The target is a Uma2 family endonuclease from Cytophagales, represented by this sequence: MDDVIELTEAEILRGKPMPSRNHSILEGRLSHLILDQYESTFDVLTELDLDLIYGTAIPDICIYPKLTFNWEDDDIIKMTTPPITTIEILSPRQAYEVLASKIRKVYFPSGVQSAWIVMPSVKTVQLFLANDSVQYFRDSIFNDPVTGIELDLKTVFK

The starting nanobody, numbered sequentially along its chain, is: EVQLLESGGGEVQPGGSLRLSCAASGFTVSTYVMSWYRQAPGKQREWVSTIYLEGGTSYAESVKGRFTISRDNAKNTLYLQMSSLRAEDTAVYYCAAADVRVLGRKSRDYWGQGTLVTVKP

A model of the two together, with the target as the first chain:
Amino acid sequence: MDDVIELTEAEILRGKPMPSRNHSILEGRLSHLILDQYESTFDVLTELDLDLIYGTAIPDICIYPKLTFNWEDDDIIKMTTPPITTIEILSPRQAYEVLASKIRKVYFPSGVQSAWIVMPSVKTVQLFLANDSVQYFRDSIFNDPVTGIELDLKTVFK
Amino acid sequence: EVQLLESGGGEVQPGGSLRLSCAASGFTVSTYVMSWYRQAPGKQREWVSTIYLEGGTSYAESVKGRFTISRDNAKNTLYLQMSSLRAEDTAVYYCAAADVRVLGRKSRDYWGQGTLVTVKP
Repeated sequence: MDDVIELTEAEILRGKPMPSRNHSILEGRLSHLILDQYESTFDVLTELDLDLIYGTAIPDICIYPKLTFNWEDDDIIKMTTPPITTIEILSPRQAYEVLASKIRKVYFPSGVQSAWIVMPSVKTVQLFLANDSVQYFRDSIFNDPVTGIELDLKTVFK
Repeated sequence: EVQLLESGGGEVQPGGSLRLSCAASGFTVSTYVMSWYRQAPGKQREWVSTIYLEGGTSYAESVKGRFTISRDNAKNTLYLQMSSLRAEDTAVYYCAAADVRVLGRKSRDYWGQGTLVTVKP
């Protein structure tokens, strides 16, 4: 942690570093675990470019209600409708405070209702709620009281 | 047994208002993710609005600002208040309930029979 790793020009334009192996594994695994249980209720979108009222962002994973769309329609390049939930996986090159600040200053003011910070190095999920509640989950059943989504963290971090 | 019974549909003039109700039994409405969907003839079923476990709400862009979802926990009933109605709002409206606290199982959706809303030309 003594070295600061500079972002590439592409990463600066993207607004976050490229994902590490562990970040990528968890992004795929979380998306799978949520879809496997909740596909009839929620849509799970990854790497979605958000253009929200209070700022732009690309959360690792977004939870939406079931979306209605037609593949023949024009694509939506930047999503202006906030997700119910944002999920951010902390990467080695990314400061926790950058993610926490984005939650409080961009996501919640824009209408996001819950936000997760997944911390792989300590096998922990931090749950933020818009009512200023913050909870930590480790080696337990994770629960998001907004959506009701439940995950066994032993499965998430196996 | 989970049951959902919609009511309040009918014919209305453009610009008018209507309130749909969905009486629930077999569960408490605040413990499920509750939604309204609609389906016009020949079209796919489309999401309209959702109210989440702690009371937050979401709306489809086509209805935002015109429709309001709410629930009355004492009456165990979900509502959709519709205003500024337009011809494109004509559809059968469905109440849906999702059992989402289902660790290790798939979530289950329950549906009502639907109530018809017709906005006259």

All structures and outcomes below are computed predictions, and none comes from a laboratory assay.

In trial 1, E54L is predicted to be strongly deleterious. Binder Glu54, in CDR2, rests against target Pro145, and the leucine variant cannot be placed reliably on the target. Leucine is chemically a reasonable neighbour for proline, so this contact does not explain the loss. The starting design remains the incumbent.

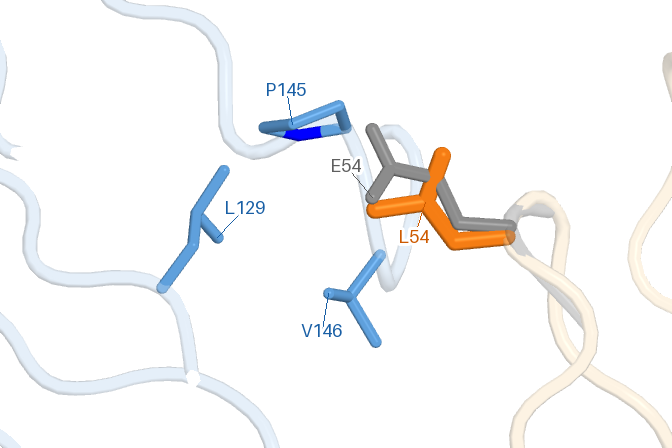
E54L overlaid on the incumbent's pose near target Pro145 and Val146, with the old side chain gray, the new one orange and target residues blue. Only one of the repeated predictions is pictured each time, with dashes for its possible hydrogen bonds; a bond that most other predictions lack is treated as absent in the text.

Trial 2, D99E/R105K, ranks far better and becomes the incumbent. Both CDR3 mutations preserve charge. Binder position 99 has no persistent target contact as either aspartate or glutamate, and Lys105 only grazes target Gln37, as the arginine does. The contacts do not account for the gain, and neither mutation can be credited alone.

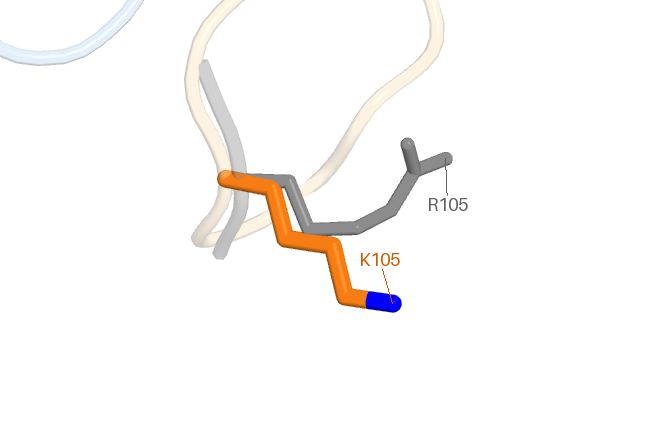
R105K, with no target residue near enough to be drawn.

In trial 3, K106N is predicted to diminish binding sharply. Binder Lys106 forms a salt bridge with target Asp36 and hydrogen-bonds to its backbone. Asparagine is shorter and uncharged, so it probably cannot reproduce this arrangement, and the variant has no well-defined binding mode.

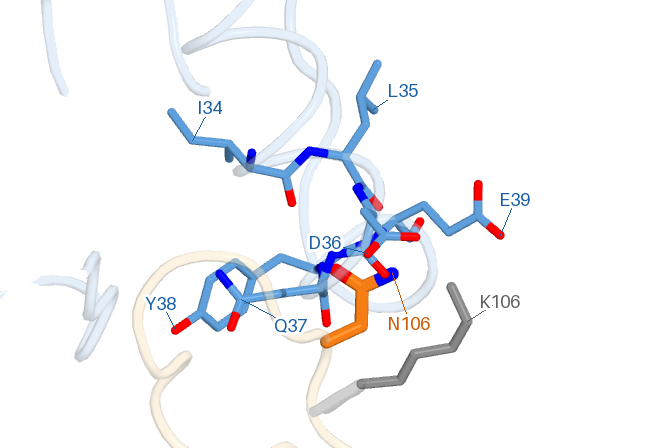
K106N overlaid on the incumbent's pose, with target Asp36, Gln37 and their neighbours.

Trial 4, Y52V/S58K, ranks far worse. In the incumbent, Tyr52 lies against target Ile84, Gln113 and Val146, while Ser58 skims target Pro65, Ile84 and Gln113. The variant yields no dependable complex. Valine may be too short to cover this patch, or lysine too large beside it, but the trial does not separate the two.

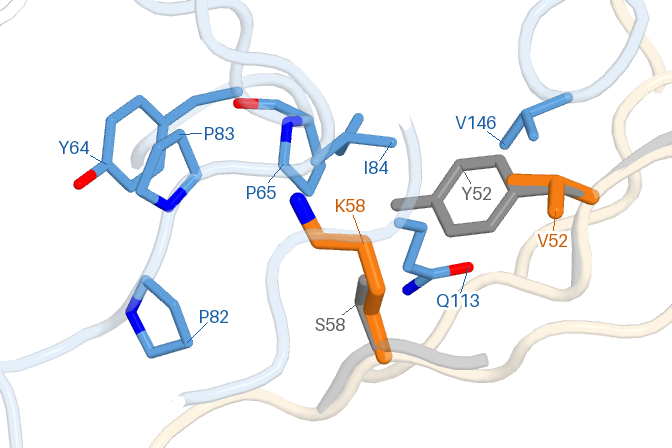
Y52V/S58K overlaid on the incumbent's pose, with target Pro65, Ile84, Gln113 and Val146.

With S58L, in trial 5, the nanobody is much less likely to bind, by the model. The serine's light contact with target Pro65, Ile84 and Gln113 gives way to an uncertain placement of the whole binder. Together with the preceding trial, this suggests that binder position 58 has little room for a large side chain.

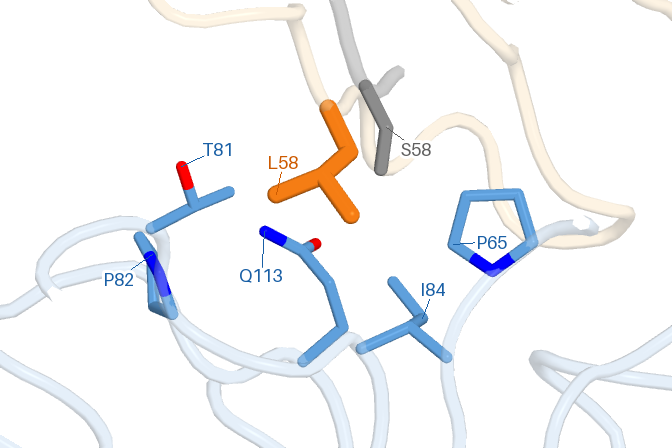
S58L, with target Pro65, Ile84 and Gln113.

Trial 6, V102P/D109L, is predicted to be highly deleterious. Binder Val102 sits against target Tyr38, and binder Asp109 hydrogen-bonds to target Ser40 and Thr41. Proline restricts the CDR3 backbone, and a leucine side chain cannot form hydrogen bonds. No reliable pose emerges, and this trial alone cannot assign the cause.

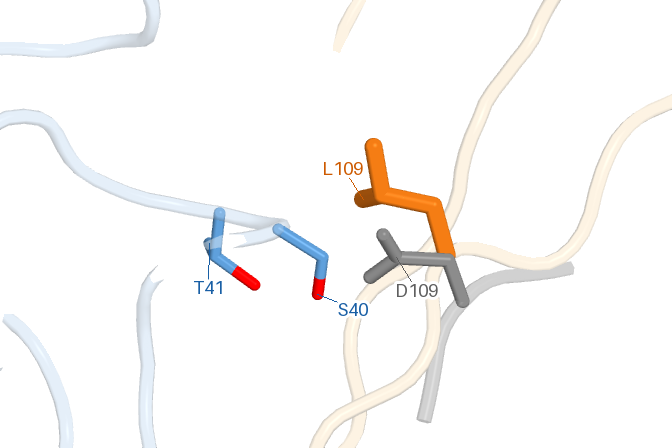
D109L overlaid on the incumbent's pose, with target Ser40 and Thr41.

The E54F variant of trial 7 is predicted to bind far more weakly. An aromatic ring replaces the binder glutamate beside target Pro145, and the model finds no convincing complex. As with leucine in trial 1, added hydrophobicity at position 54 does not help in this background, for reasons the contacts leave open.

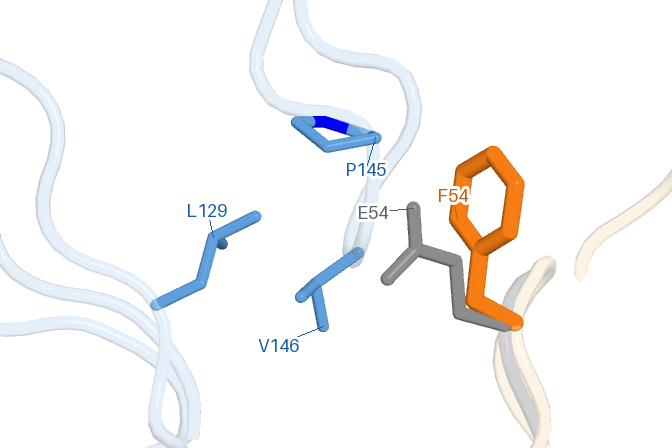
E54F overlaid on the incumbent's pose, with target Leu129, Pro145 and Val146.

In trial 8, S107R ranks far worse. Binder Ser107 pairs backbone to backbone with target Gln37, hydrogen-bonds further to that backbone and to target Ser40 and Thr41, and nestles against target Tyr38. A small hydroxyl side chain suits such close polar surroundings. Arginine probably does not fit, and the variant lacks a credible pose.

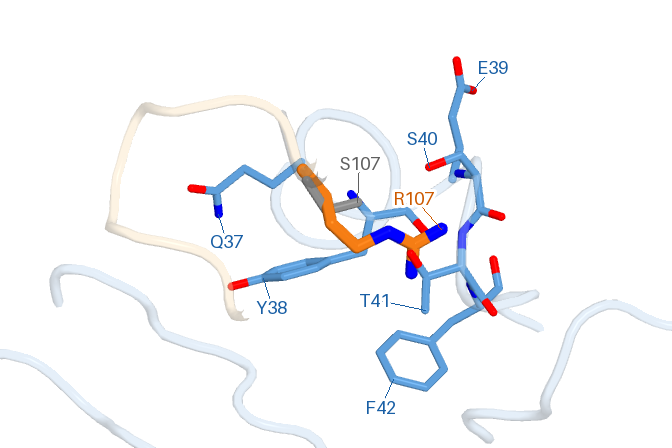
S107R overlaid on the incumbent's pose, with target Gln37, Tyr38, Ser40 and Thr41.

Trial 9, E54I/G104S, is predicted to diminish binding. Binder Ile54 retains the contact with target Pro145 and also reaches Val146, but binder Ser104 lacks the glycine's backbone hydrogen bond to target Gln37. Hydrogen bonds from binder Leu103 to target Glu150 and from the Ser107 side chain to the target Gln37 backbone also disappear. Serine may distort CDR3, outweighing new packing such as binder Val33 against target Thr41, although its effect is not isolated.

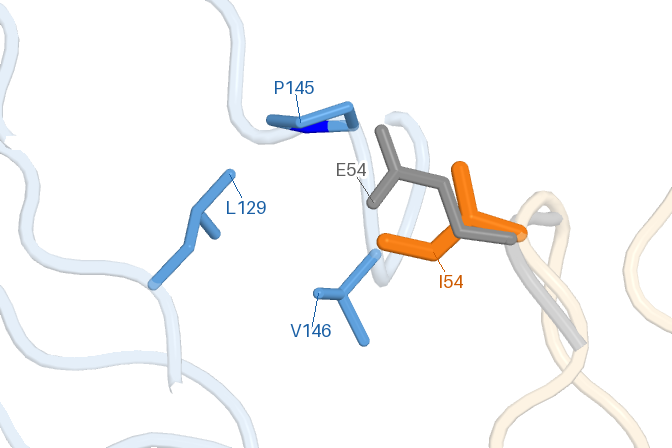
E54I, with target Leu129, Pro145 and Val146.

In trial 10, K106R is predicted to be strongly deleterious. Arginine preserves the charge that binder Lys106 presents to target Asp36, yet the variant cannot be positioned with confidence. Since asparagine fares similarly, the salt bridge and backbone hydrogen bond appear to depend on lysine's particular reach and shape.

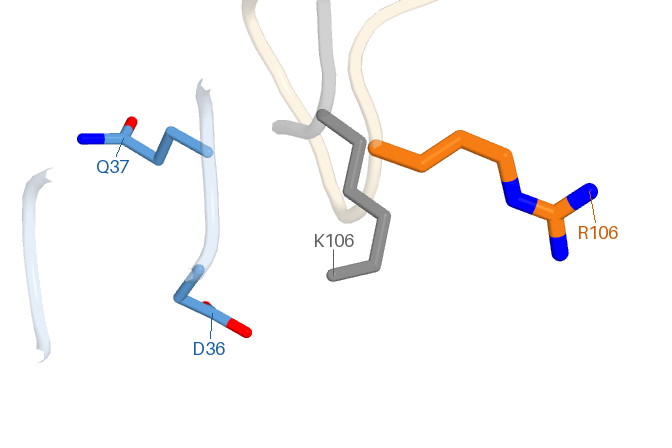
K106R overlaid on the incumbent's pose, with target Asp36 and Gln37.

Trial 11, G104R/S107N, makes binding much less likely, by the model. Binder Gly104 and Ser107 both hydrogen-bond to target Gln37, and Ser107 also engages target Tyr38, Ser40 and Thr41. Enlarging both residues leaves no trustworthy interface. Crowding is a plausible cause, consistent with trials 8 and 9, but each mutation's share is unknown.

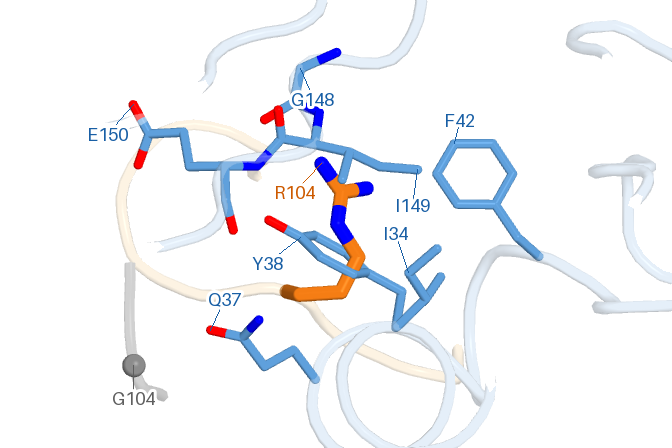
G104R overlaid on the incumbent's pose, with target Gln37, Tyr38 and Glu150.

In trial 12, D109L alone is predicted to boost binding, and it is carried forward with D99E/R105K. The aspartate's hydrogen bonds to target Ser40 and Thr41 give way to glancing contact from Leu109. Elsewhere, binder Val33 meets target Thr147, binder Tyr37 hydrogen-bonds to the target Lys66 backbone, and the binder Arg45 backbone bonds to target Thr68. Binder Glu46 and Trp47 give up contacts with Thr68, and binder Gln44 loses its bond to target Phe69.

The benefit may therefore come from a reseating of the framework. Because trial 6 starts from the same incumbent, its loss now points to V102P, alone or in combination.

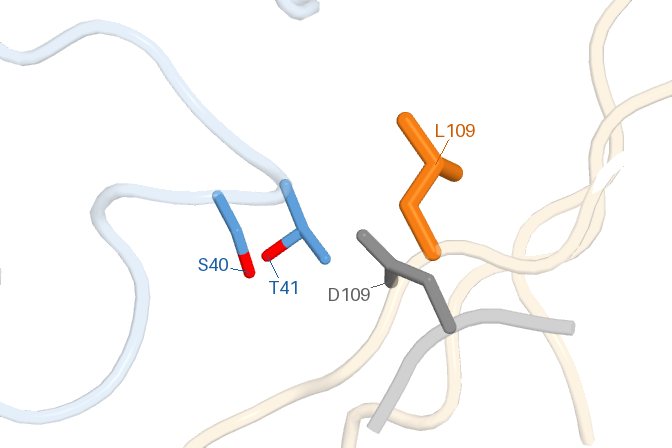
D109L, with target Ser40 and Thr41.

Trial 13, Y52L/E54L, is predicted to be beneficial and supplies the new incumbent. Binder Leu52 keeps the tyrosine's contacts with target Ile84, Gln113 and Val146, while Leu54 covers target Val146 as well as Pro145. Binder Gln44 moves from target Thr68 to Asn70, and the contacts of binder Val33 with target Thr147 and binder Val102 with target Glu150 lapse. A run of leucines plausibly suits this largely nonpolar patch. However, E54L alone ranks far worse in trial 1, so its effect seems to depend on the accompanying mutations.

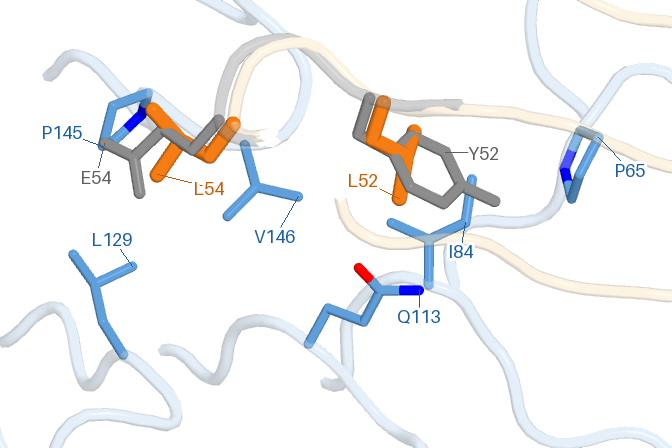
Y52L/E54L, with target Ile84, Gln113, Pro145 and Val146.

In trial 14, L52Y/T57A is predicted to be neutral, and the incumbent stands. Binder Tyr52 contacts target Ile84 and Val146 but not Gln113. Binder Ala57 keeps the hydrogen bond to Gln113, which uses the binder's backbone and so needs no threonine hydroxyl. Leu54 is tolerated beside Tyr52 here, suggesting that it does not strictly require Leu52.

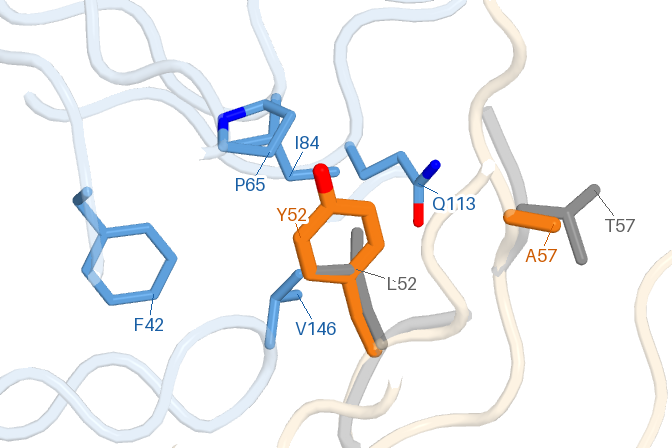
L52Y/T57A, with target Ile84, Gln113 and Val146.

Trial 15, V100Q/L103V, ranks worse. Binder Val100 fits against target Phe42, Thr147 and Gly148 and makes a backbone hydrogen bond to target Tyr38, whereas Gln100 retains only the Gly148 contact. Binder Val103 packs against target Ile141 and Glu150, where the leucine makes only marginal contact. Placing a polar amide in a partly aromatic site is the likelier cause, although neither mutation is tested alone.

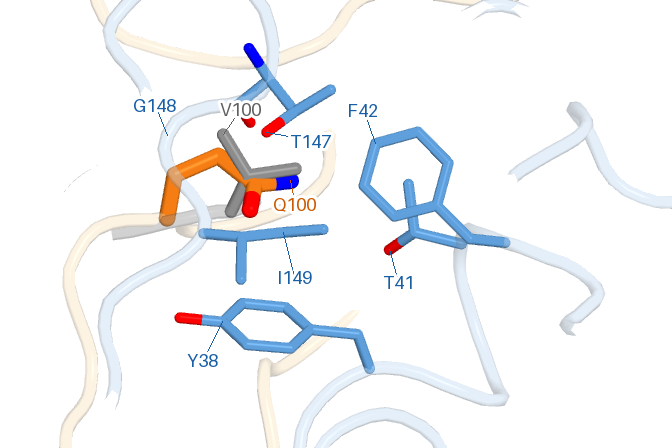
V100Q, with target Tyr38, Phe42, Thr147 and Gly148.

The L53G/L109R variant of trial 16 is predicted to bind more weakly. Binder Leu53 lies over target Val146 and Thr147 and forms a backbone-to-backbone hydrogen bond with Val146. Gly53 scarcely reaches Val146, and neighbouring Leu52 loses contact with target Gln113 and Val146. Binder Arg109 gains a hydrogen bond to the target Ser40 backbone and packing against Ser40 and Lys66, which apparently does not offset the loosened CDR2.

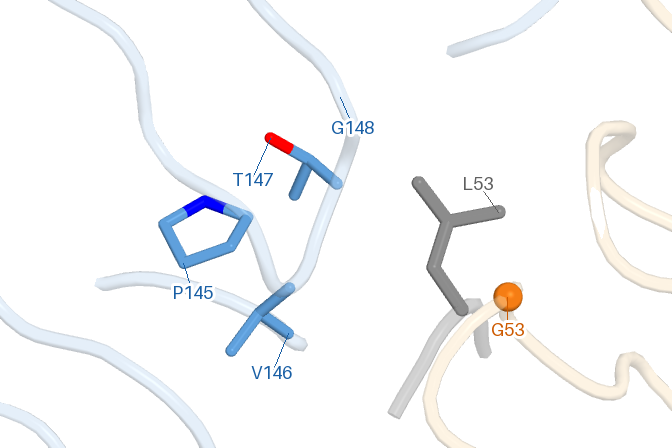
L53G, with target Pro145, Val146 and Thr147.

In trial 17, L53M/L54V is predicted to be deleterious. Binder Met53 only brushes the target loop from Pro145 to Gly148 and loses the backbone bond to Val146, while the shorter Val54 keeps target Val146 but not Pro145. Binder Leu52 and Val100 also shed contacts. The two leucines seem to match this loop through shape as well as hydrophobicity.

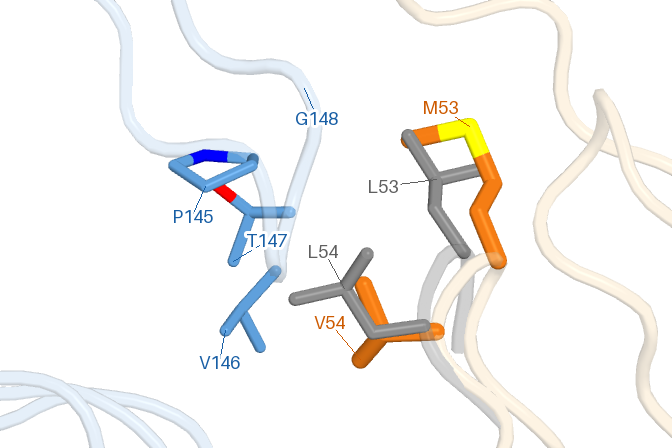
L53M/L54V, with target Pro145, Val146, Thr147 and Gly148.

Trial 18, L52N/L53I, ranks worse than the incumbent. Binder Asn52 hydrogen-bonds to target Gln113 and still touches Val146, but loses target Ile84. Binder Ile53 preserves the backbone bond to Val146 without the leucine's packing against target Val146 and Thr147. Reduced nonpolar coverage by CDR2 may explain the result, despite added packing elsewhere.

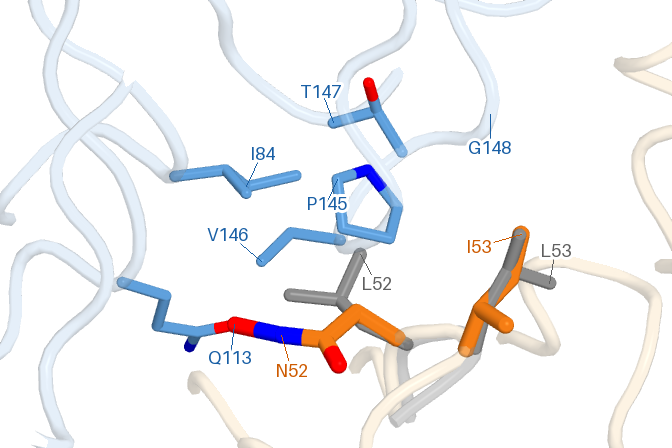
L52N/L53I, with target Ile84, Gln113, Val146 and Thr147.

The best design overall is that of trial 13, carrying Y52L/E54L/D99E/R105K/D109L. It ranks far better than the starting nanobody, and its interface is predicted with confidence. Its sequence is: EVQLLESGGGEVQPGGSLRLSCAASGFTVSTYVMSWYRQAPGKQREWVSTILLLGGTSYAESVKGRFTISRDNAKNTLYLQMSSLRAEDTAVYYCAAAEVRVLGKKSRLYWGQGTLVTVKP

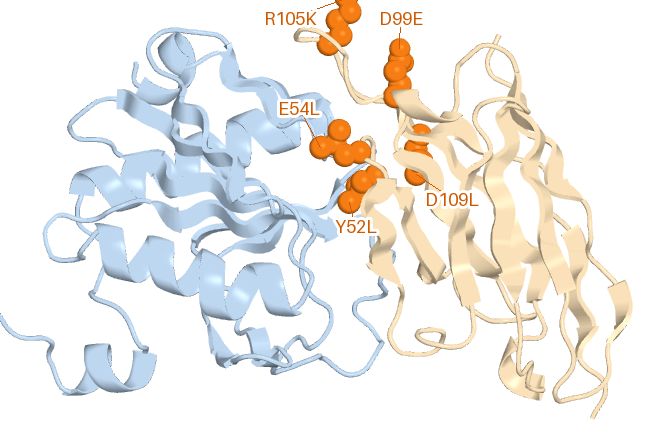
The final complex, with the target pale blue, the binder pale orange and side chains that differ from the start as orange spheres.

Against this target, the predictions favor nonpolar CDR2 side chains over target Ile84 and the Pro145 to Thr147 loop. Binder position 52 accepts leucine or tyrosine, and position 53 does best as leucine, which combines packing with a backbone bond to target Val146. Leu54 suits the final background, although hydrophobic replacements there fare poorly in earlier ones. Designs with valine or asparagine at 52, glycine, methionine or isoleucine at 53, or a large residue at 58 all rank lower, mostly as paired mutations.

In CDR3, the predictions favor a close fit to the target segment from Asp36 to Phe42. This means compact nonpolar valines at binder positions 100 and 102 against target Phe42 and Tyr38, small Gly104 and Ser107 beside target Gln37, and lysine specifically at 106 for target Asp36. Added bulk at binder positions 104 or 107, glutamine at 100 and proline at 102 are best avoided. Leucine is preferred to aspartate at 109, and Glu99 with Lys105 is favored as a pair without an evident contact to explain it. Binder framework residues Tyr37, Gln44, Arg45 and Trp47 complete the modelled interface along target Pro65 to Asn70, but their side-chain preferences remain untested.